# Nanobody mutations at the surface of a putative bacterial acetyltransferase

The nanobody covered a surface of a putative bacterial acetyltransferase where helices meet a set of strands. The helices presented aromatic side chains, threonines and an arginine, while the strands and adjoining loops offered a hydrophobic patch and a more polar, partly acidic edge. All structures and outcomes were computed rather than measured, with each effect resting on how a structure prediction model scored the interface.

Target sequence: MKIRPYRETDTEALALLFTRAVHGLAGRDYDERQLKAWAPQPPDLDFWGTRLTTVRTLVAEENSEPVGFISYEQNGHIDLLYASPQSARQGVASALYRETEALLLSSGIRELFTEASTVARPFFESRGFQVTEEQRVELHGITFRRFGMRKVIAGHGE

Starting nanobody sequence: EVQLVESGGGLVQPGGSLRLSCTTSTSNFRFYSMGWYRQAPGKQRELVASISPYGSTNYADSMKGRFTISRDNARNTVFLEMNNLTTEDTAVYYCNAISTLFPGYPESYWGQGTQVTVSS

The two are predicted to dock like this:
């Protein structure tokens, strides 16, 4: 597995990866209306191109195929973190997160923050994030719960 | 429906400065990534600068550190400060808003544009 910066040629593969990952949650914590609002099908590639170029994005690939991505901001914000359901390797999301944490720490960031979905919350808790806010977000009558979460990354001999 | 109202364009001499403003109509401004794009006659629209809901900025390399994007969430407004302008900066400047609320939902809005003309 190789982690590298996003390139504009990745846009379609990442949009499809995101969409498949979201719709793979069917029958768990989300109903069909929520999944369609979260990840419309087919994905809008112009929208995704803009979405991914306005932040920093790292791509994980195996055999020259994207298997996950993370987007983040240089102030410590974790924007998106998604792994291919077909890859199913437990290490993809963790590897993307570790690389991003290391990059941000080396640039002087001492606190990370994110807005986690209900299903993503346990991942971030296992990485030392704590919930600081519960949000109910709404778009076109569709409601989601999400959690503002933060982690201090000082104190490891850095 | 989000409305974007741009202002601050106009005629300026080379070496001059302008400050563009874009005010939004939404109470959800804090969840929008805001950006400025420009389009000169006969050219494709290009990113000038963007700013995340959390204040992180991104600039196109061609701006050479002359432009500064900022936001005021209390006033639902994004700004572009443009310094040391040259005739090559002459273009229509567009405000853009992208919702980050639902990551895959294509909720994007554009302003009508404001003309910036740099001429002696």
């Amino acid at each position: 597995m190789k982690i590298r910066p996003y390139r504009e040629t990745d846009t379609e593969a990442l949009a499809l990866l995101f969409t498949r990952a979201v719709h793979g949650l069917a029958g768990r914590d989300y109903d069909e209306r929520q999944l369609k609002a979260w990840a419309p099908q087919p994905p809008d590639l112009d929208f995704w191109g803009t979405r991914l170029t306005t932040v920093r994005t790292l791509v994980a690939e195996e055999n020259s195929e994207p298997v996950g991505f993370i987007s983040y901001e240089q102030n410590g914000h974790i924007d998106l973190l998604y792994a291919s359901p077909q890859s199913a390797r437990q290490g993809v999301a963790s590897a993307l997160y570790r690389e991003t944490e290391a990059l941000l720490l080396s640039s002087g960031i001492r606190e990370l923050f994110t807005e986690a979905s209900t299903v993503a919350r346990p991942f971030f808790e296992s990485r030392g994030f704590q919930v600081t806010e519960e949000q109910r977000v709404e778009l076109h009558g569709i409601t989601f719960r999400r959690f503002g979460m933060r982690k201090v990354i000082a104190g490891h001999g850095e | 429906e989000v409305q974007l109202v741009e202002s601050g364009g106009g005629l300026v001499q080379p070496g001059g400065s302008l400050r563009l403003s874009c005010t939004t109509s939404t109470s959800n401004f804090r969840f929008y990534s805001m950006g400025w794009y420009r389009q000169a006659p006969g050219k494709q629209r290009e990113l000038v600068a963007s700013i995340s809901p959390y204040g992180s900025t991104n600039y196109a390399d061609s701006m050479k550190g002359r432009f500064t994007i900022s936001r005021d969430n209390a006033r639902n407004t994004v700004f572009l400060e443009m310094n040391n302008l040259t005739t090559e900066d002459t273009a229509v400047y567009y405000c853009n808003a992208i919702s980050t609320l639902f990551p895959g939902y294509p909720e994007s809005y554009w302003g009508q544009g404001t003309q910036v003309t740099v001429s002696s």

Residues are numbered sequentially along each chain, without an antibody numbering scheme. Each step mutated the best nanobody so far, called the template, and was compared with it.

## The CDR2 edge and the CDR3 loop

Step 1, S52Y+F102L, was predicted to bind worse. In CDR2, S52 had hydrogen bonded to target E73. Tyrosine instead lay against target T54, V55, E73 and D79 and bonded to R51 and D79. In CDR3, L102 kept the phenylalanine's contacts with target A37, L139 and F144. The added contacts brought no net benefit, although neither mutation could be blamed individually.

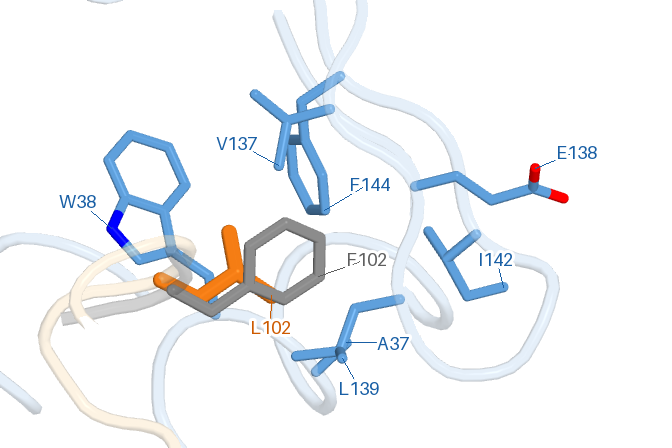
F102L beside target A37, L139 and F144, with the old side chain in gray, the new one in orange and target residues in blue. Throughout, dashed lines are the polar contacts of just the one model drawn; the text counts only contacts that most of the models share.

Step 2, S52Y+Y105N, came out far behind in the prediction. Y105 in CDR3 had rested on target A37, L139 and H140, with a hydrogen bond to the histidine. The variant could not be placed reliably, so its contacts were unknown. A small, polar asparagine would plausibly cover that patch poorly, but the bulk at binder position 52 may also have mattered.

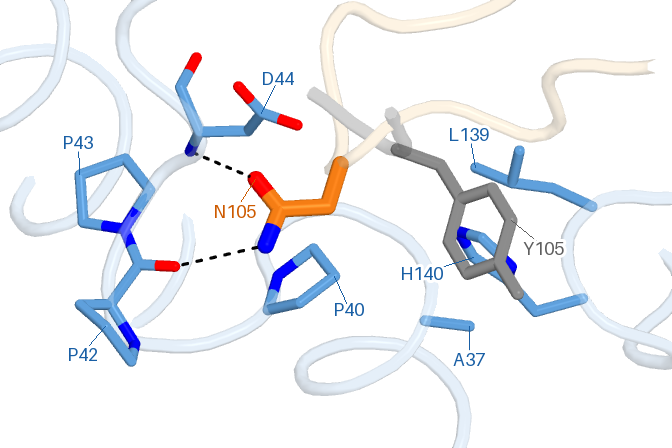
Y105N with target A37, P40, L139 and H140.

In step 3, I98L+S108N was predicted to be beneficial and became the template. Both positions lie at the base of CDR3, facing a target helix. L98 retained the isoleucine's contacts with target F47 and T50 and also reached R51, perhaps because leucine branches farther from the backbone. N108 grazed target T50, where serine had no stable partner. The pair gained despite losing the backbone hydrogen bond from binder Y54 to target N75.

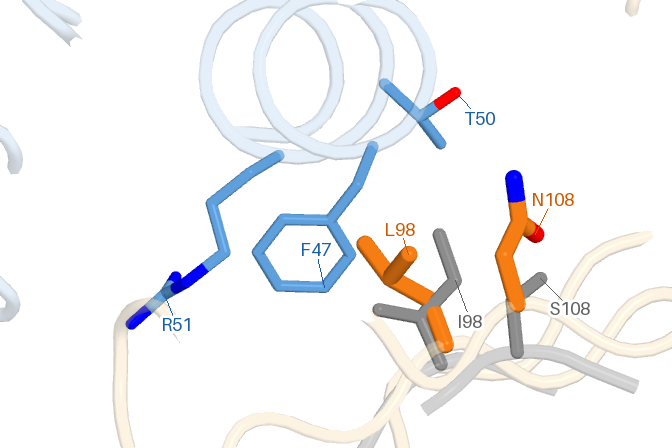
I98L+S108N against target F47, T50 and R51.

Step 4, L101R+P103L, was strongly deleterious in the prediction. P103 in CDR3 had nestled among target F18, W38 and L80, whereas leucine met only W38. R101 exchanged the leucine's packing on target V137 and L139 for a backbone hydrogen bond to R146. Reduced nonpolar contact at either position could have caused the decline.

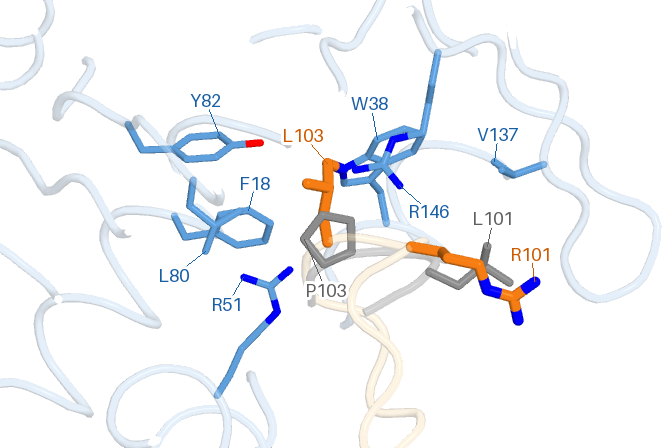
L101R+P103L among target F18, W38, L80, V137 and R146.

Step 5 introduced S52K+L101V, which was predicted to bind much worse. Despite its positive charge, K52 formed no salt bridge with target E73, lying against T54 and V55 without the serine's hydrogen bond. The shorter V101 kept target V137 but lost L139. Binder L98 also lost target T50 and R51 while CDR1 gained contacts, suggesting a shifted pose.

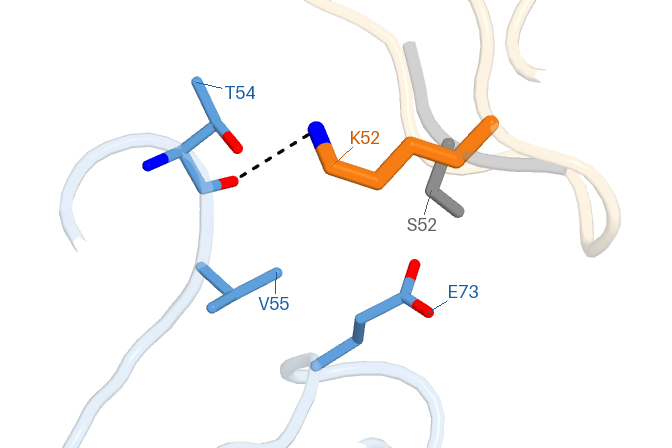
S52K near target T54, V55 and E73.

In step 6, F102I alone came out ahead in the prediction and was carried forward. In the template, the phenylalanine had touched target A37, W38, V137, L139, I142 and F144. Isoleucine instead met target L80, and its backbone hydrogen bonded to R146. The smaller, branched side chain may have let CDR3 settle differently, since broader packing did not explain the gain.

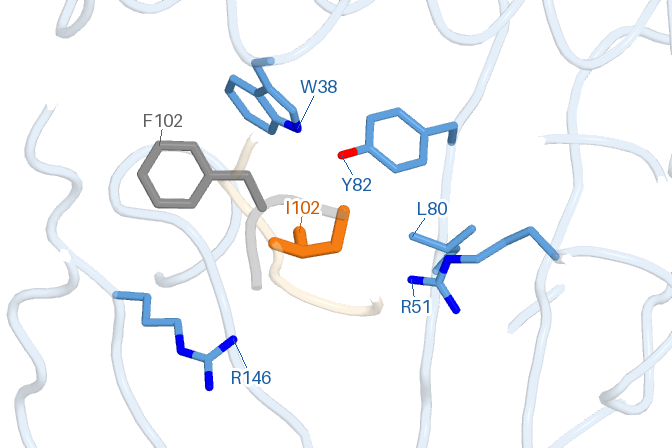
F102I with target W38, L80 and R146, the old binder superimposed on the new pose.

## The helical face and the flanking contacts

Step 7, S52I+N108I, fell far behind in the prediction and yielded no dependable pose. In the template, S52 bonded to target E73, while N108 now bonded to target D46 and leaned on F47. An isoleucine side chain cannot hydrogen bond to either acid, so both mutations were plausible causes.

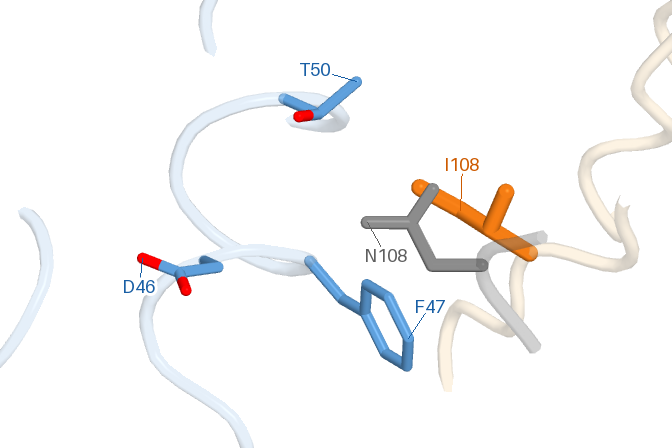
N108I beside target D46, F47 and T50.

L98R, in step 8, was predicted to be strongly deleterious. Leucine had spanned target F47, T50 and R51, but arginine retained only T50. Binder P106 also lost target P40, and binder N108 lost its packing on target F47. A long, positively charged side chain probably suited this site poorly, given the aromatic ring and arginine facing it.

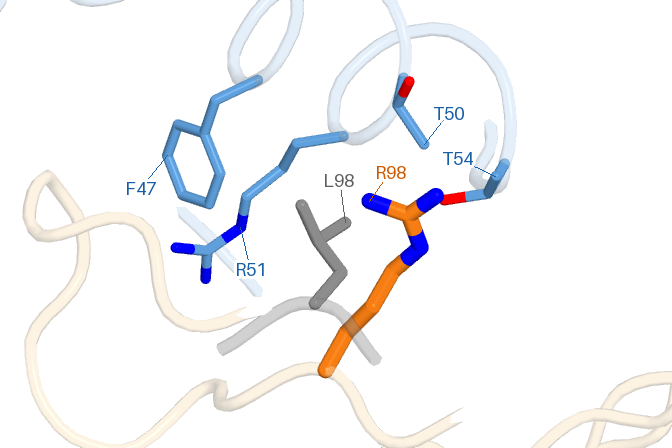
L98R facing target F47, T50, R51 and T54.

Step 9 combined S50G+Y105I and was predicted to bind worse. Glycine removed the contact between S50 in CDR2 and target T54. I105 still touched target A37 and L139 but missed H140, and binder P103 lost target W38. A flat ring at position 105 may span its patch better than a branched side chain, though the effect was not separated from S50G.

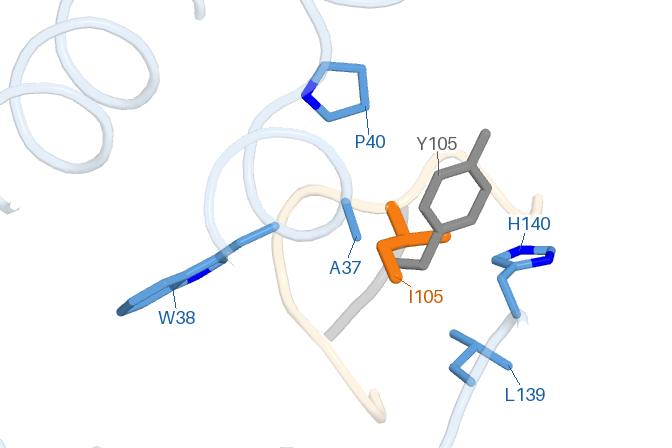
Y105I with target A37, L139 and H140.

In step 10, Y54L+E107D came out far behind in the prediction. Y54 in CDR2 had lain on target H77 and F113 and bonded to E115, while E107 in CDR3 only brushed target F47, L139 and H140. With no trustworthy pose for the variant, the loss could not be traced to either the missing ring or the shortened acid.

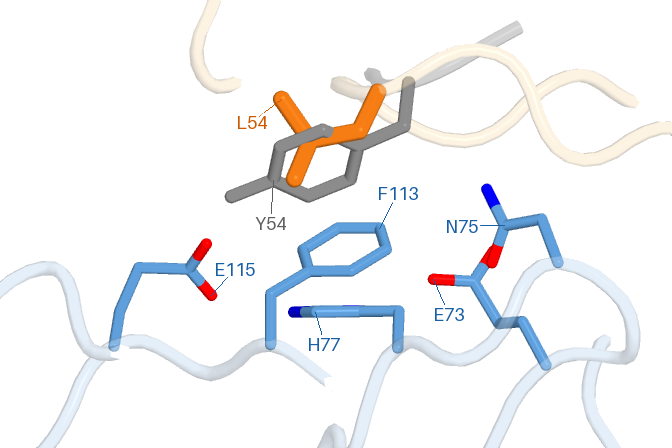
Y54L near target N75, H77, F113 and E115.

Step 11, S56G+P103R, was predicted to be neutral and was not retained. G56 in CDR2 replaced the serine's hydrogen bond to target E73 with one from its backbone. P103 had by now been lying against target W38, S117, F144 and R146. Arginine packed against target F18, W38 and L80, bonded through its backbone to R51 and reached the backbone of E115. Its charge sat close to target R146, which may have offset these contacts and others gained by CDR2.

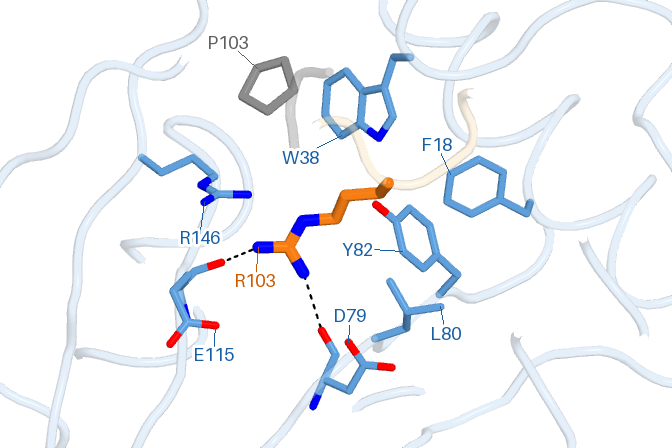
P103R among target F18, W38, L80, E115 and R146, the old binder superimposed on the new pose.

Step 12, L98M+P103S, was predicted to bind much worse, and its placement was uncertain. L98 had covered target F47, T50 and R51, and P103 had sat against target W38 and its neighbors. Methionine is more flexible than leucine, and serine offers neither the proline ring nor the long aliphatic stem of arginine. Either change might have loosened the packing of CDR3.

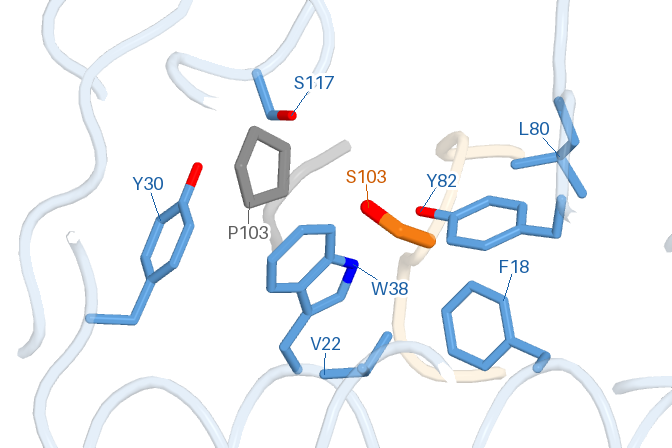
P103S with target F18, W38, L80 and S117, the variant superimposed on the earlier design's pose.

## CDR2 and the polar edge of the strands

In step 13, Y54Q came out level in the prediction, leaving the template unchanged. Glutamine kept contact with target F113 but gave up the tyrosine's packing on H77 and hydrogen bond to E115. Neither the ring nor that bond therefore appeared essential.

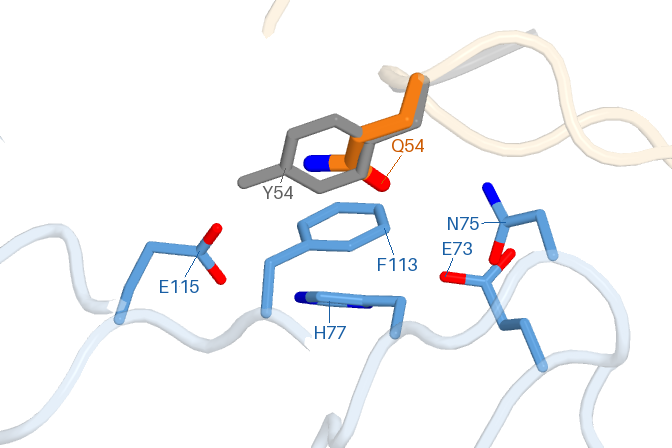
Y54Q beside target H77, F113 and E115.

Step 14, S56G+T57I, was predicted to bind better and became the template. S56 had packed against and bonded to target E73, whereas glycine only skimmed E73 and N75. Binder position 57 had no persistent contact before or after. Binder Y54 regained its backbone bond to target N75 and lost its bond to E115. These contacts did not clearly explain the gain, although glycine may have eased the CDR2 turn.

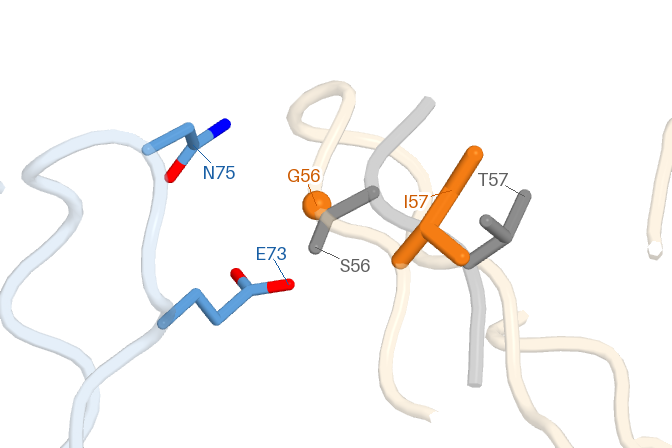
S56G+T57I near target E73 and N75.

## CDR3 and the hydrophobic patch

Step 15, G104Y+E107F, was predicted to be deleterious. G104 had formed a backbone-to-backbone hydrogen bond with target W38. Tyrosine lost it and made only glancing contact with target A37, W38 and L139. F107 packed against target L139 and H140, where glutamate had merely brushed F47, but this did not rescue the pair.

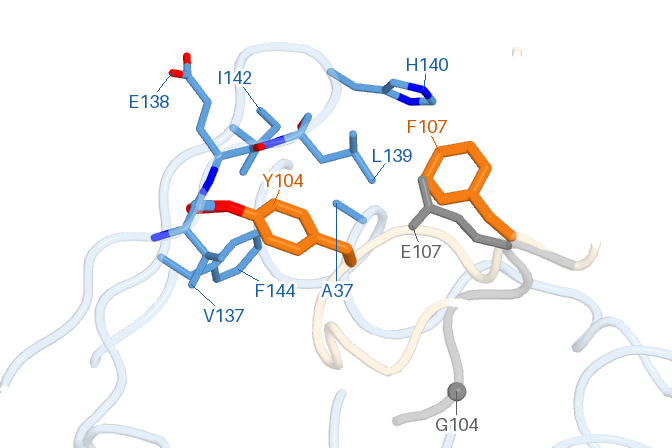
G104Y+E107F with target A37, L139 and H140, the old binder superimposed on the new pose.

G104S alone, in step 16, also came out behind in the prediction. Serine likewise lost the backbone bond and only grazed target A37, W38 and L139. Because even a small side chain had this effect, the close approach probably depended on glycine's size or backbone freedom.

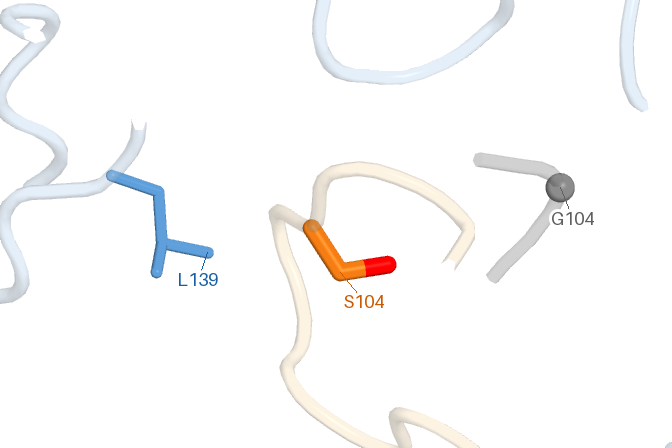
G104S near target L139, the old binder superimposed on the new pose.

Step 17, T100Y+L101M, was neutral in the prediction and was set aside. T100 had scarcely reached target R51 and R146, whereas tyrosine lay against R51 and D79 and bonded to E73. M101 preserved the leucine's contact with target V137 and backbone bond to R146. Binder Y54 recovered its bond to target E115, but binder P103 lost target W38, possibly cancelling the additions.

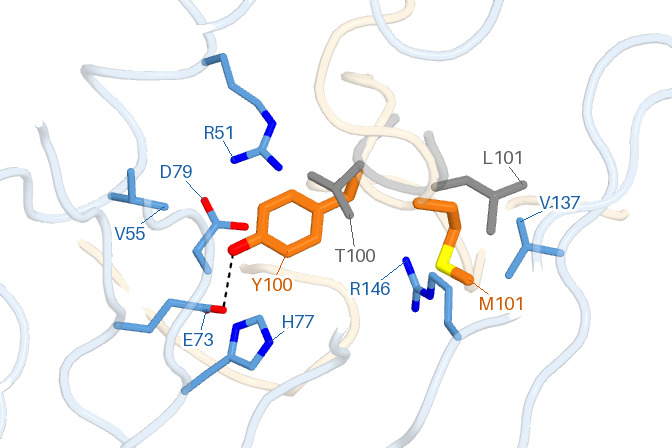
T100Y+L101M among target R51, E73, D79, V137 and R146.

In step 18, F31N+Y105F was predicted to be beneficial and was kept. F105 preserved the ring's packing on target A37, L139 and H140 without the tyrosine's hydrogen bond to H140, suggesting that the hydroxyl was dispensable. Position 31 in CDR1 had no lasting target contact in either form, and binder P103 gained a backbone bond to target R51. The benefit could not be assigned to either mutation alone.

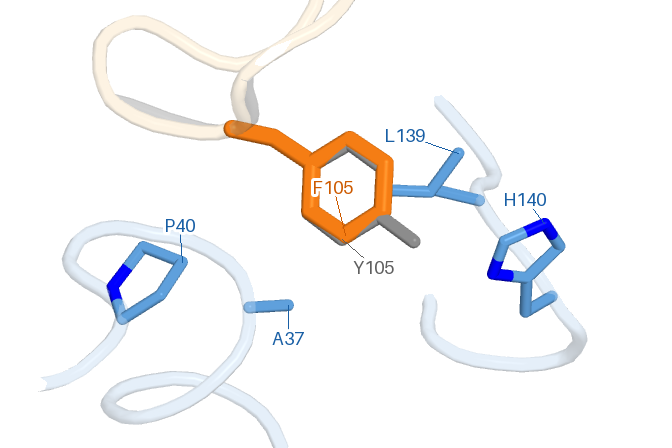
Y105F against target A37, P40, L139 and H140.

## The whole interface

The best design came from step 18 and carried F31N+S56G+T57I+I98L+F102I+Y105F+S108N. It was predicted to bind far better than the starting nanobody, and its interface was modelled with confidence.

Final nanobody sequence: EVQLVESGGGLVQPGGSLRLSCTTSTSNFRNYSMGWYRQAPGKQRELVASISPYGGINYADSMKGRFTISRDNARNTVFLEMNNLTTEDTAVYYCNALSTLIPGFPENYWGQGTQVTVSS

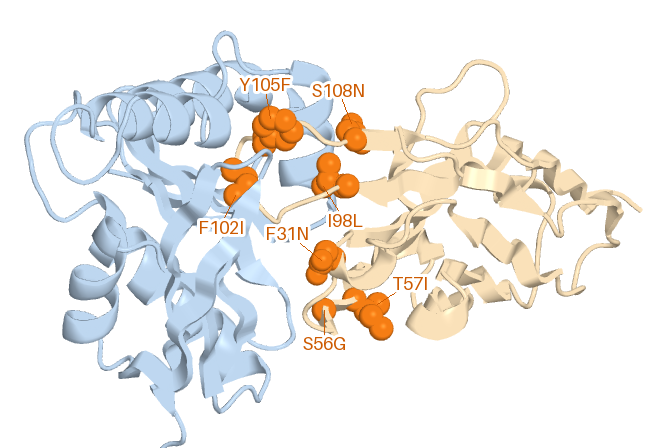
The final complex, with the target in pale blue, the binder in pale orange and side chains that differ from the start as orange spheres.

The predictions favored a largely nonpolar CDR3 secured by backbone hydrogen bonds. On the helical face, they preferred leucine at binder position 98 against target F47, T50 and R51, accompanied by N108, which in the final model bonded to target T50. Binder L101 covered target V137, and the branched I102 finally lay against target W38, V137, L139 and F144. Binder P103 fitted among target F18, W38 and L80, glycine at 104 allowed the backbone bond to W38, and an aromatic ring at 105 spanned target A37, L139 and H140. In CDR2, the predictions favored a small hydrogen bond donor at 52 facing target E73, together with the G56 and I57 pair, while position 54 accepted tyrosine or glutamine.

The clearest changes to avoid were arginine at binder position 98 and a side chain at 104. Larger residues at 52 and nonaromatic residues at 105 also consistently came out behind in the prediction, although they were only tested alongside other mutations. Overall, the predictions favored modest changes of shape that preserved the close fit of the loops over bulkier residues that simply added contacts.